The target is an acylphosphatase from Bacillota.

Target sequence: MKTYKLLARGRVQGVGFRYTCTSLAKKVNVFGSVKNLANGDVEIILQGEGNNREEFITQIKNNQVNSAAQVESLEVIDTYDAQEMNDFQIRY

Starting nanobody, numbered sequentially along the chain: EVQLVESGGGLVQPGGSLRLSCAASDYTFSIEQVGWYRQAPGKGREFVAAILRSGITMYADSVKGRFTISRDNSKNTVYLQMNSLRAEDTAVYYCAAELADEPTEPYWGQGTQVTVSS

Predicted structure:
Amino acid sequence: MKTYKLLARGRVQGVGFRYTCTSLAKKVNVFGSVKNLANGDVEIILQGEGNNREEFITQIKNNQVNSAAQVESLEVIDTYDAQEMNDFQIRY
Amino acid sequence: EVQLVESGGGLVQPGGSLRLSCAASDYTFSIEQVGWYRQAPGKGREFVAAILRSGITMYADSVKGRFTISRDNSKNTVYLQMNSLRAEDTAVYYCAAELADEPTEPYWGQGTQVTVSS
Repeated sequence: MKTYKLLARGRVQGVGFRYTCTSLAKKVNVFGSVKNLANGDVEIILQGEGNNREEFITQIKNNQVNSAAQVESLEVIDTYDAQEMNDFQIRY
Repeated sequence: EVQLVESGGGLVQPGGSLRLSCAASDYTFSIEQVGWYRQAPGKGREFVAAILRSGITMYADSVKGRFTISRDNSKNTVYLQMNSLRAEDTAVYYCAAELADEPTEPYWGQGTQVTVSS
């Protein structure tokens, strides 16, 4: 399953951003995980059909889902094949 | 060091209610958020609800309208009021506290069993 690793930078920790990602993922039908990184960034693992994946990225990138968060950048930092995921969850 | 103790689990009929408590040794200075998670047998741990230091609350879609998270700062306790319980709510419920200075390593409680069965 084609898998995308995204890095979200900005005001993304302590503001409910990870939950926002889980709610959006269910709404647009994508799968993966989200976790805080020690440097203040958030890592997103993403699997999904192209249109759904693009919608997820667009809403996060444009700050359309959480007024307390401020995403300053959202980059794809790796692309690889991995086992198919069937949910989207917070990881630690 | 923060220590968390969950309580309030038990056996309840479908449609019933339970109130879970998560008591912490120090809620007022270092905790950024408290969340509830649950794990059913053979399944991964799933997010249920969270309350941020700011007072913002968040819920998984599967529990919206049925569960309410709240906080009592005078008791250093976070509550999860669970109404209209269903068989699929059966799980061990865990609370987790994330600290402002350690956002990648939450403190977990021991868990409390909730069983919804006729």

Every structure and outcome described here is a computed prediction, and none rests on a binding measurement.

## Trial 1: position 104

The starting nanobody is the first template, the running best against which edits are compared. Changing its threonine 104 to tryptophan replaces a CDR3 residue that lies against the target's Asn36, Leu37 and Ala38. The variant ranks about level, so the template stays. Tryptophan meets the same residues, while the binder's Pro103 loses the target's Gln13. The larger ring apparently finds room but offers no net gain.

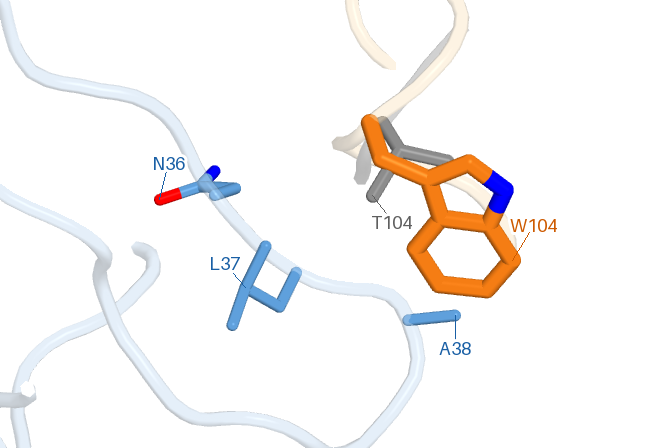
Threonine 104 to tryptophan beside Asn36, Leu37 and Ala38, with the old side chain gray, the new one orange and target residues blue. Each close-up shows one of several predicted models, with close polar atoms joined by dashes; the discussion ignores those that don't recur across predictions.

## Trial 2: position 104 again

The next edit is threonine 104 to leucine, at the same contact with the target's Asn36 to Ala38. It ranks worse and is dropped. The nanobody has no reliable placement on the target, and since the bulkier tryptophan is tolerated, size alone is an unlikely cause.

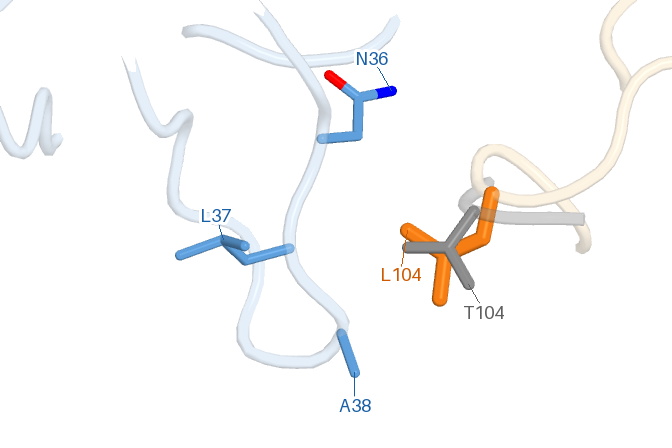
Threonine 104 to leucine, with the target's Asn36, Leu37 and Ala38.

## Trial 3: positions 52, 56 and 104

In CDR2, leucine 52 to glycine alters a contact with the target's Val15, and isoleucine 56 to phenylalanine alters a faint one with its Ala68. Threonine 104 to aspartate accompanies them, beside the target's Asn36 to Ala38. The combination is far inferior by the score and is discarded. No dependable pose emerges. Losing the hydrophobic contact between leucine and valine is a plausible cost, but the edits cannot be separated.

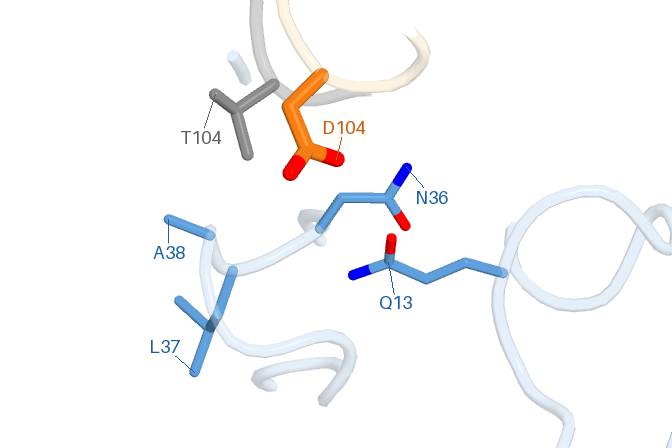
Threonine 104 to aspartate near the target's Gln13, Asn36, Leu37 and Ala38, with the variant laid onto the template's pose.

## Trial 4: positions 32, 52 and 106

This trial combines glutamate 32 to lysine, leucine 52 to methionine and proline 106 to valine. In the template, CDR1's Glu32 grazes the target's Gly14, Leu52 rests on its Val15, and CDR3's Pro106 on its Tyr92. The variant ranks far worse, leaving the template unchanged. Its position on the target is uncertain; the charge reversal, the more flexible methionine or the loss of proline's rigidity could each contribute.

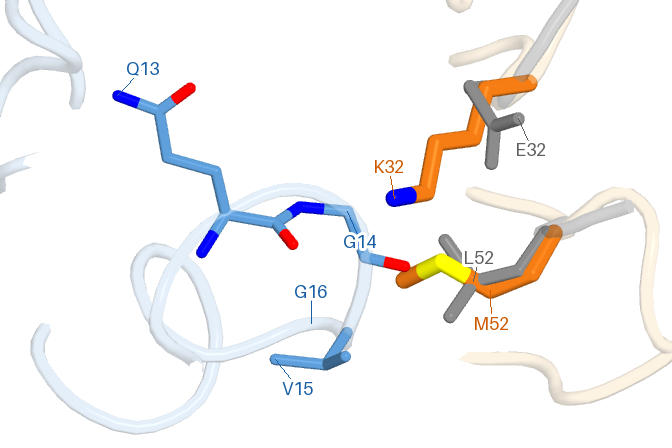
Leucine 52 to methionine and glutamate 32 to lysine near the target's Gln13 to Gly16, superposed on the template's pose.

## Trial 5: position 58

Methionine 58 to tyrosine changes a CDR2 residue that touches the target's Gly16 and helical Tyr19. The design ranks far better and becomes the template. Tyr58 keeps both contacts and adds a hydrogen bond to the backbone of the target's Val15. Elsewhere, the binder's Phe47 gains the target's Ile90, while Pro103 loses the target's Gln13. A flat, rigid ring probably fits against the exposed glycine backbone and neighbouring tyrosine better than a flexible methionine does.

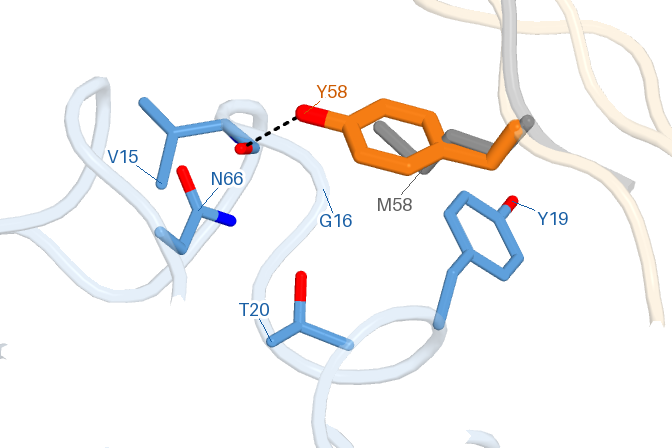
Methionine 58 to tyrosine among the target's Val15, Gly16, Tyr19, Thr20 and Asn66.

## Trial 6: positions 32, 103 and 104

Glutamate 32 to lysine is now paired with proline 103 to arginine and threonine 104 to serine. Glu32 skims the target's Gly14, the backbone of Pro103 hydrogen-bonds to its Asn36, and Thr104 lies on its Asn36 and Leu37. By the score the result is far inferior, and it is set aside. No credible pose is found. Lys32 is shared with trial 4, which makes it a suspect without isolating it.

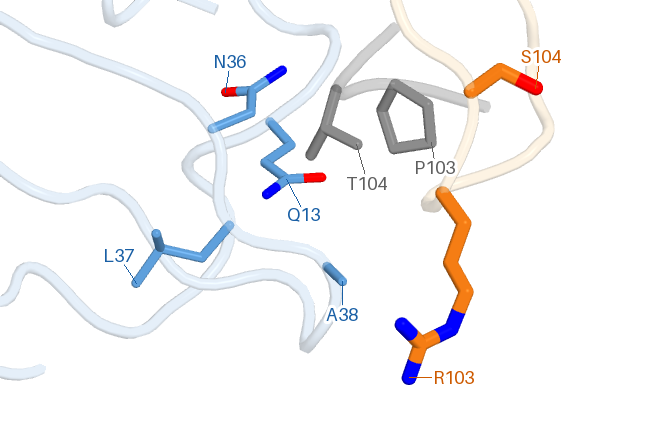
Threonine 104 to serine and proline 103 to arginine near the target's Gln13 and Asn36 to Ala38, overlaid on the template's pose.

## Trial 7: positions 29, 103 and 104

Proline 103 to arginine and threonine 104 to serine recur at the target's Asn36 and Leu37, this time with phenylalanine 29 to serine, at a CDR1 position without steady target contact. This variant ranks better, and all three edits enter the template. Arg103 retains the backbone bond and reaches the target's Gln13 and Gly14, Ser104 keeps threonine's contacts, and Ser29 makes no stable contact. Arginine's reach may help. The contrast with trial 6 implies that Lys32 harms, Ser29 helps indirectly, or both.

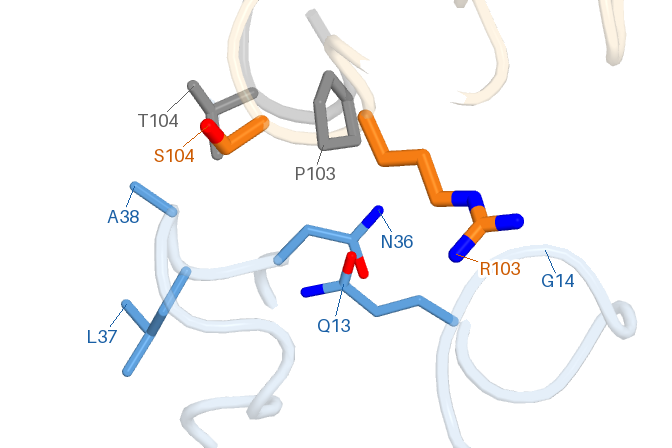
Threonine 104 to serine and proline 103 to arginine, with the target's Gln13, Gly14, Asn36, Leu37 and Ala38.

## Trial 8: positions 33, 100 and 102

The edits are glutamine 33 to threonine in CDR1, with alanine 100 to glycine and glutamate 102 to aspartate in CDR3. Gln33 lies against the target's Tyr19 and hydrogen-bonds to it; the other two lack steady contacts. The variant ranks far worse and is not retained. Its pose is unreliable, perhaps because threonine is too short to reach Tyr19 or because glycine loosens the loop.

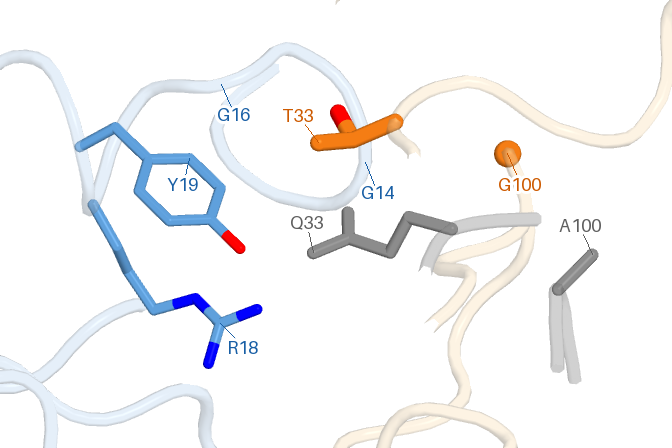
Glutamine 33 to threonine and alanine 100 to glycine, with the target's Gly14, Gly16, Arg18 and Tyr19.

## Trial 9: positions 103, 104 and 106

Arginine 103 to lysine, serine 104 to glutamine and proline 106 to alanine all fall in CDR3. The old residues touch, respectively, the target's Gln13, Gly14 and Asn36; its Asn36 and Leu37; and its Tyr92. The design is inferior by the score, so the template holds. Those contacts all survive, and Gln104 adds the target's Ala38. However, framework Tyr37 no longer packs against the target's Tyr92, nor Phe47 against its Ile90, suggesting that the loop edits shift the nanobody slightly.

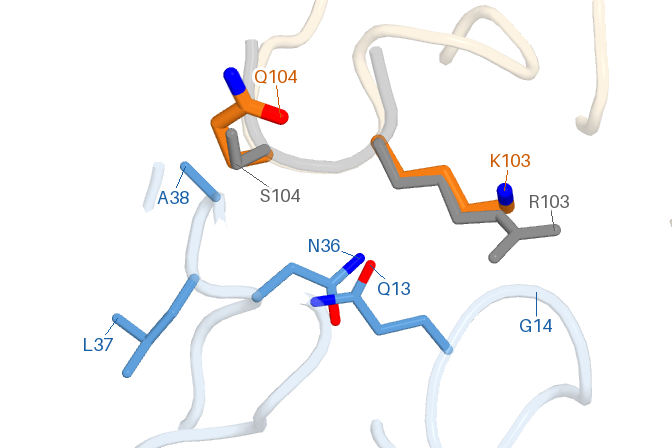
Arginine 103 to lysine and serine 104 to glutamine, with the target's Gln13, Gly14 and Asn36 to Ala38.

## Trial 10: positions 58, 104 and 106

Tyrosine 58 to phenylalanine removes a hydroxyl from the ring lying on the target's Gly16 and Tyr19. With it come serine 104 to alanine, at the target's Asn36 and Leu37, and proline 106 to alanine, at its Tyr92. The ranking is essentially unchanged, and so is the template. Each new residue keeps its predecessor's contacts, though the binder's Tyr37 again loses its packing against Tyr92. Unless the edits offset one another, the ring at 58 seems to matter more than its hydroxyl.

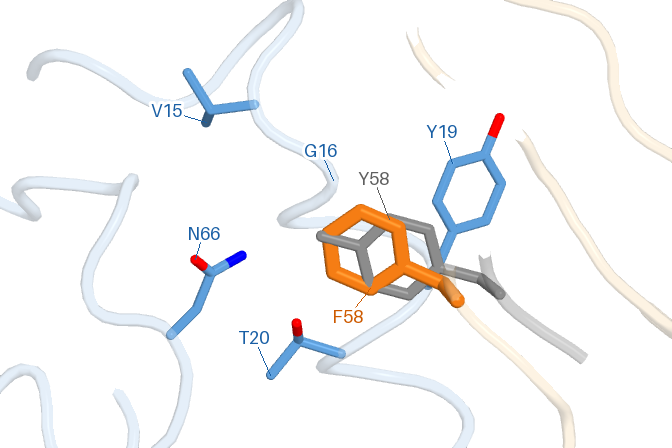
Tyrosine 58 to phenylalanine among the target's Val15, Gly16, Tyr19, Thr20 and Asn66.

## Trial 11: positions 53, 56, 102 and 105

CDR2 receives arginine 53 to tryptophan and isoleucine 56 to serine, and CDR3 receives glutamate 102 to aspartate and glutamate 105 to arginine. None of the old residues touches the target steadily. The variant is superior by the score and is carried forward whole. Of the new residues only Asp102 brushes the target, at Ala38, while the binder's Tyr58 gains the target's Thr20. These small changes do not clearly explain the gain, which may reflect loop shape or overall charge.

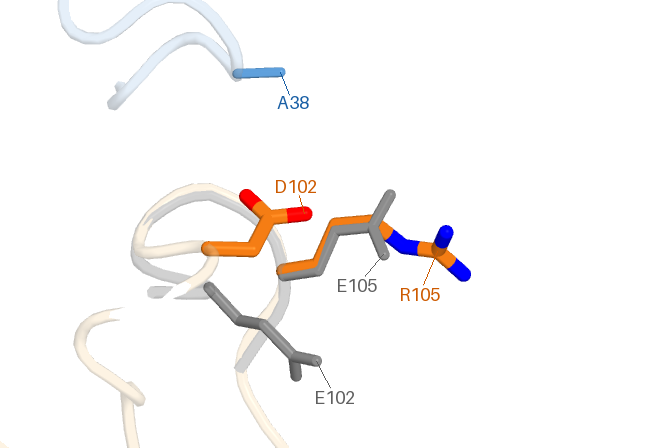
Glutamate 102 to aspartate and glutamate 105 to arginine, with the target's Ala38.

## Trial 12: positions 58, 59, 102 and 103

This trial makes the edits tyrosine 58 to aspartate, tyrosine 59 to glutamate, aspartate 102 to serine and arginine 103 to glycine. Tyr58 covers the target's Gly16, Tyr19 and Thr20, and Arg103 meets its Gln13, Gly14 and Asn36; Tyr59 and Asp102 only graze its Ser23 and Ala38, respectively. Ranking far worse, the variant is abandoned. It has no well-defined pose, plausibly because a small charged group replaces the ring at 58 while position 103 loses its side chain.

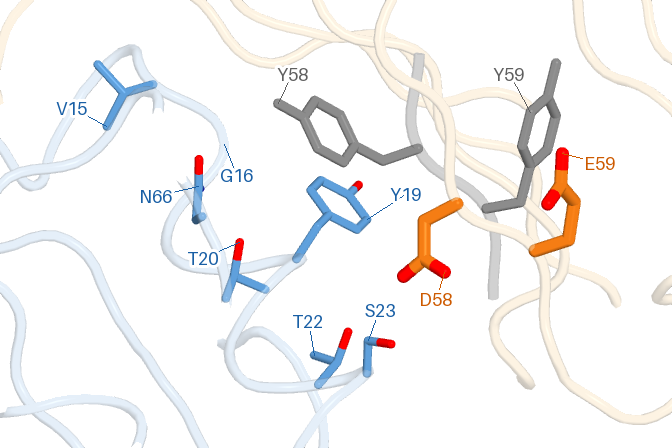
Tyrosine 58 to aspartate and tyrosine 59 to glutamate, with target residues including Gly16, Tyr19, Thr20 and Ser23.

## Trial 13: positions 58, 98, 104 and 106

Tyrosine 58 to leucine, at the target's Gly16, Tyr19 and Thr20, joins glutamate 98 to arginine, serine 104 to arginine and proline 106 to arginine. Glu98, in CDR3, forms a salt bridge with the target's Arg18 and a hydrogen bond with its Tyr92. Ser104 touches the target's Asn36 and Leu37, and Pro106 its Tyr92. The design proves far inferior by the score and goes no further. No trustworthy pose remains. Repulsion between Arg98 and the target's Arg18 is a likely contributor, although any of the edits may share the cost.

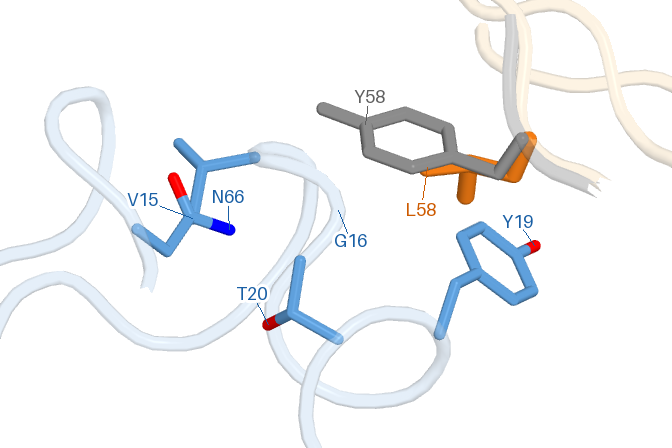
Tyrosine 58 to leucine near the target's Val15, Gly16, Tyr19, Thr20 and Asn66, laid onto the template's pose.

## Trial 14: position 103

Arginine 103 to aspartate alone changes the residue that lies along the target's Gln13 and Gly14 and bonds through its backbone to the target's Asn36. It ranks far worse, and arginine stays. Asp103 preserves the backbone bond but loses both other contacts. Because proline and lysine also make that bond, the side chain probably decides the outcome: aspartate is short, and its negative charge may be unwelcome here.

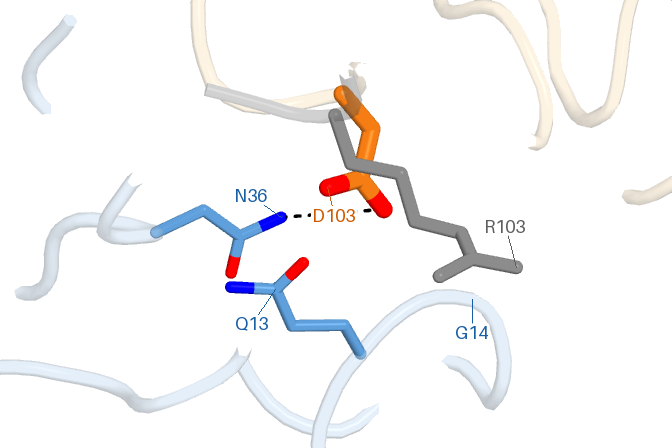
Arginine 103 to aspartate beside the target's Gln13, Gly14 and Asn36.

## Trial 15: position 33

Glutamine 33 to methionine replaces the amide that rests on and hydrogen-bonds to the target's Tyr19. The variant is inferior by the score and is not adopted. Met33 makes only glancing contact with the target's Arg18, Tyr19 and Tyr92. Methionine has similar length but lacks the amide, so this site appears to need polarity as well as reach.

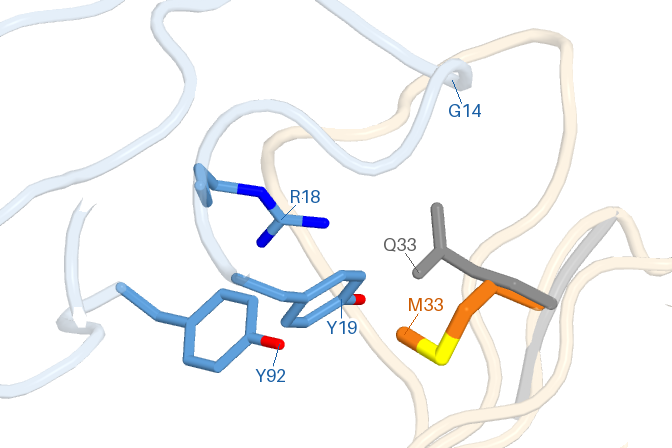
Glutamine 33 to methionine, with the target's Gly14, Arg18, Tyr19 and Tyr92.

## Trial 16: position 98

Glutamate 98 to aspartate shortens the side chain that pairs with the target's Arg18 and hydrogen-bonds to its Tyr92. This edit ranks far worse, and glutamate is kept. Asp98 holds the salt bridge but loses the hydrogen bond. Charge alone thus seems insufficient, with glutamate's extra methylene probably letting one carboxylate serve both partners.

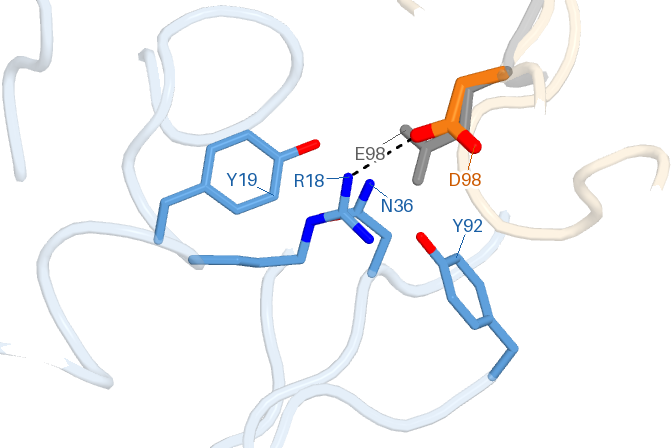
Glutamate 98 to aspartate among the target's Arg18, Tyr19, Asn36 and Tyr92.

## The resulting design and the target's preferences

The best design overall is the template from trial 11, which ranks far better than the start and has a confidently predicted interface. It carries Tyr58 from trial 5; Ser29, Arg103 and Ser104 from trial 7; and Trp53, Ser56, Asp102 and Arg105 from trial 11.

Final sequence: EVQLVESGGGLVQPGGSLRLSCAASDYTSSIEQVGWYRQAPGKGREFVAAILWSGSTYYADSVKGRFTISRDNSKNTVYLQMNSLRAEDTAVYYCAAELADDRSRPYWGQGTQVTVSS

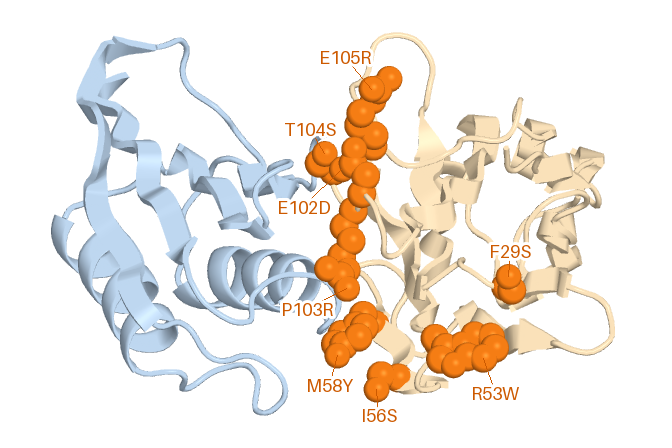
The final complex, with the target pale blue, the binder pale orange and side chains that differ from the start as orange spheres.

The predictions favor a binder that surrounds the target's Tyr19 and engages its Arg18 and Tyr92. Single edits give the firmest guidance: an aromatic ring at binder position 58 over Gly16 and Tyr19, glutamine at 33 to hydrogen-bond with Tyr19, and glutamate at 98 to span Arg18 and Tyr92. At 103, they favor arginine's long, positive side chain along the target's Gln13 and Gly14. The binder's Tyr37, Phe47, Pro106 and Trp108 supply ring contacts around the target's Ile90 and Tyr92, and Leu52 covers its Val15, though none of these is tested alone.

Position 104 accepts varied side chains, although leucine ranks worse there. The predictions also disfavor aspartate at 98 or 103 and methionine at 33. Lysine at 32, a charge reversal at 98, loss of Leu52 and a small acid or leucine at 58 appear only in combinations that rank far worse, so they are best avoided even though their individual effects are unresolved.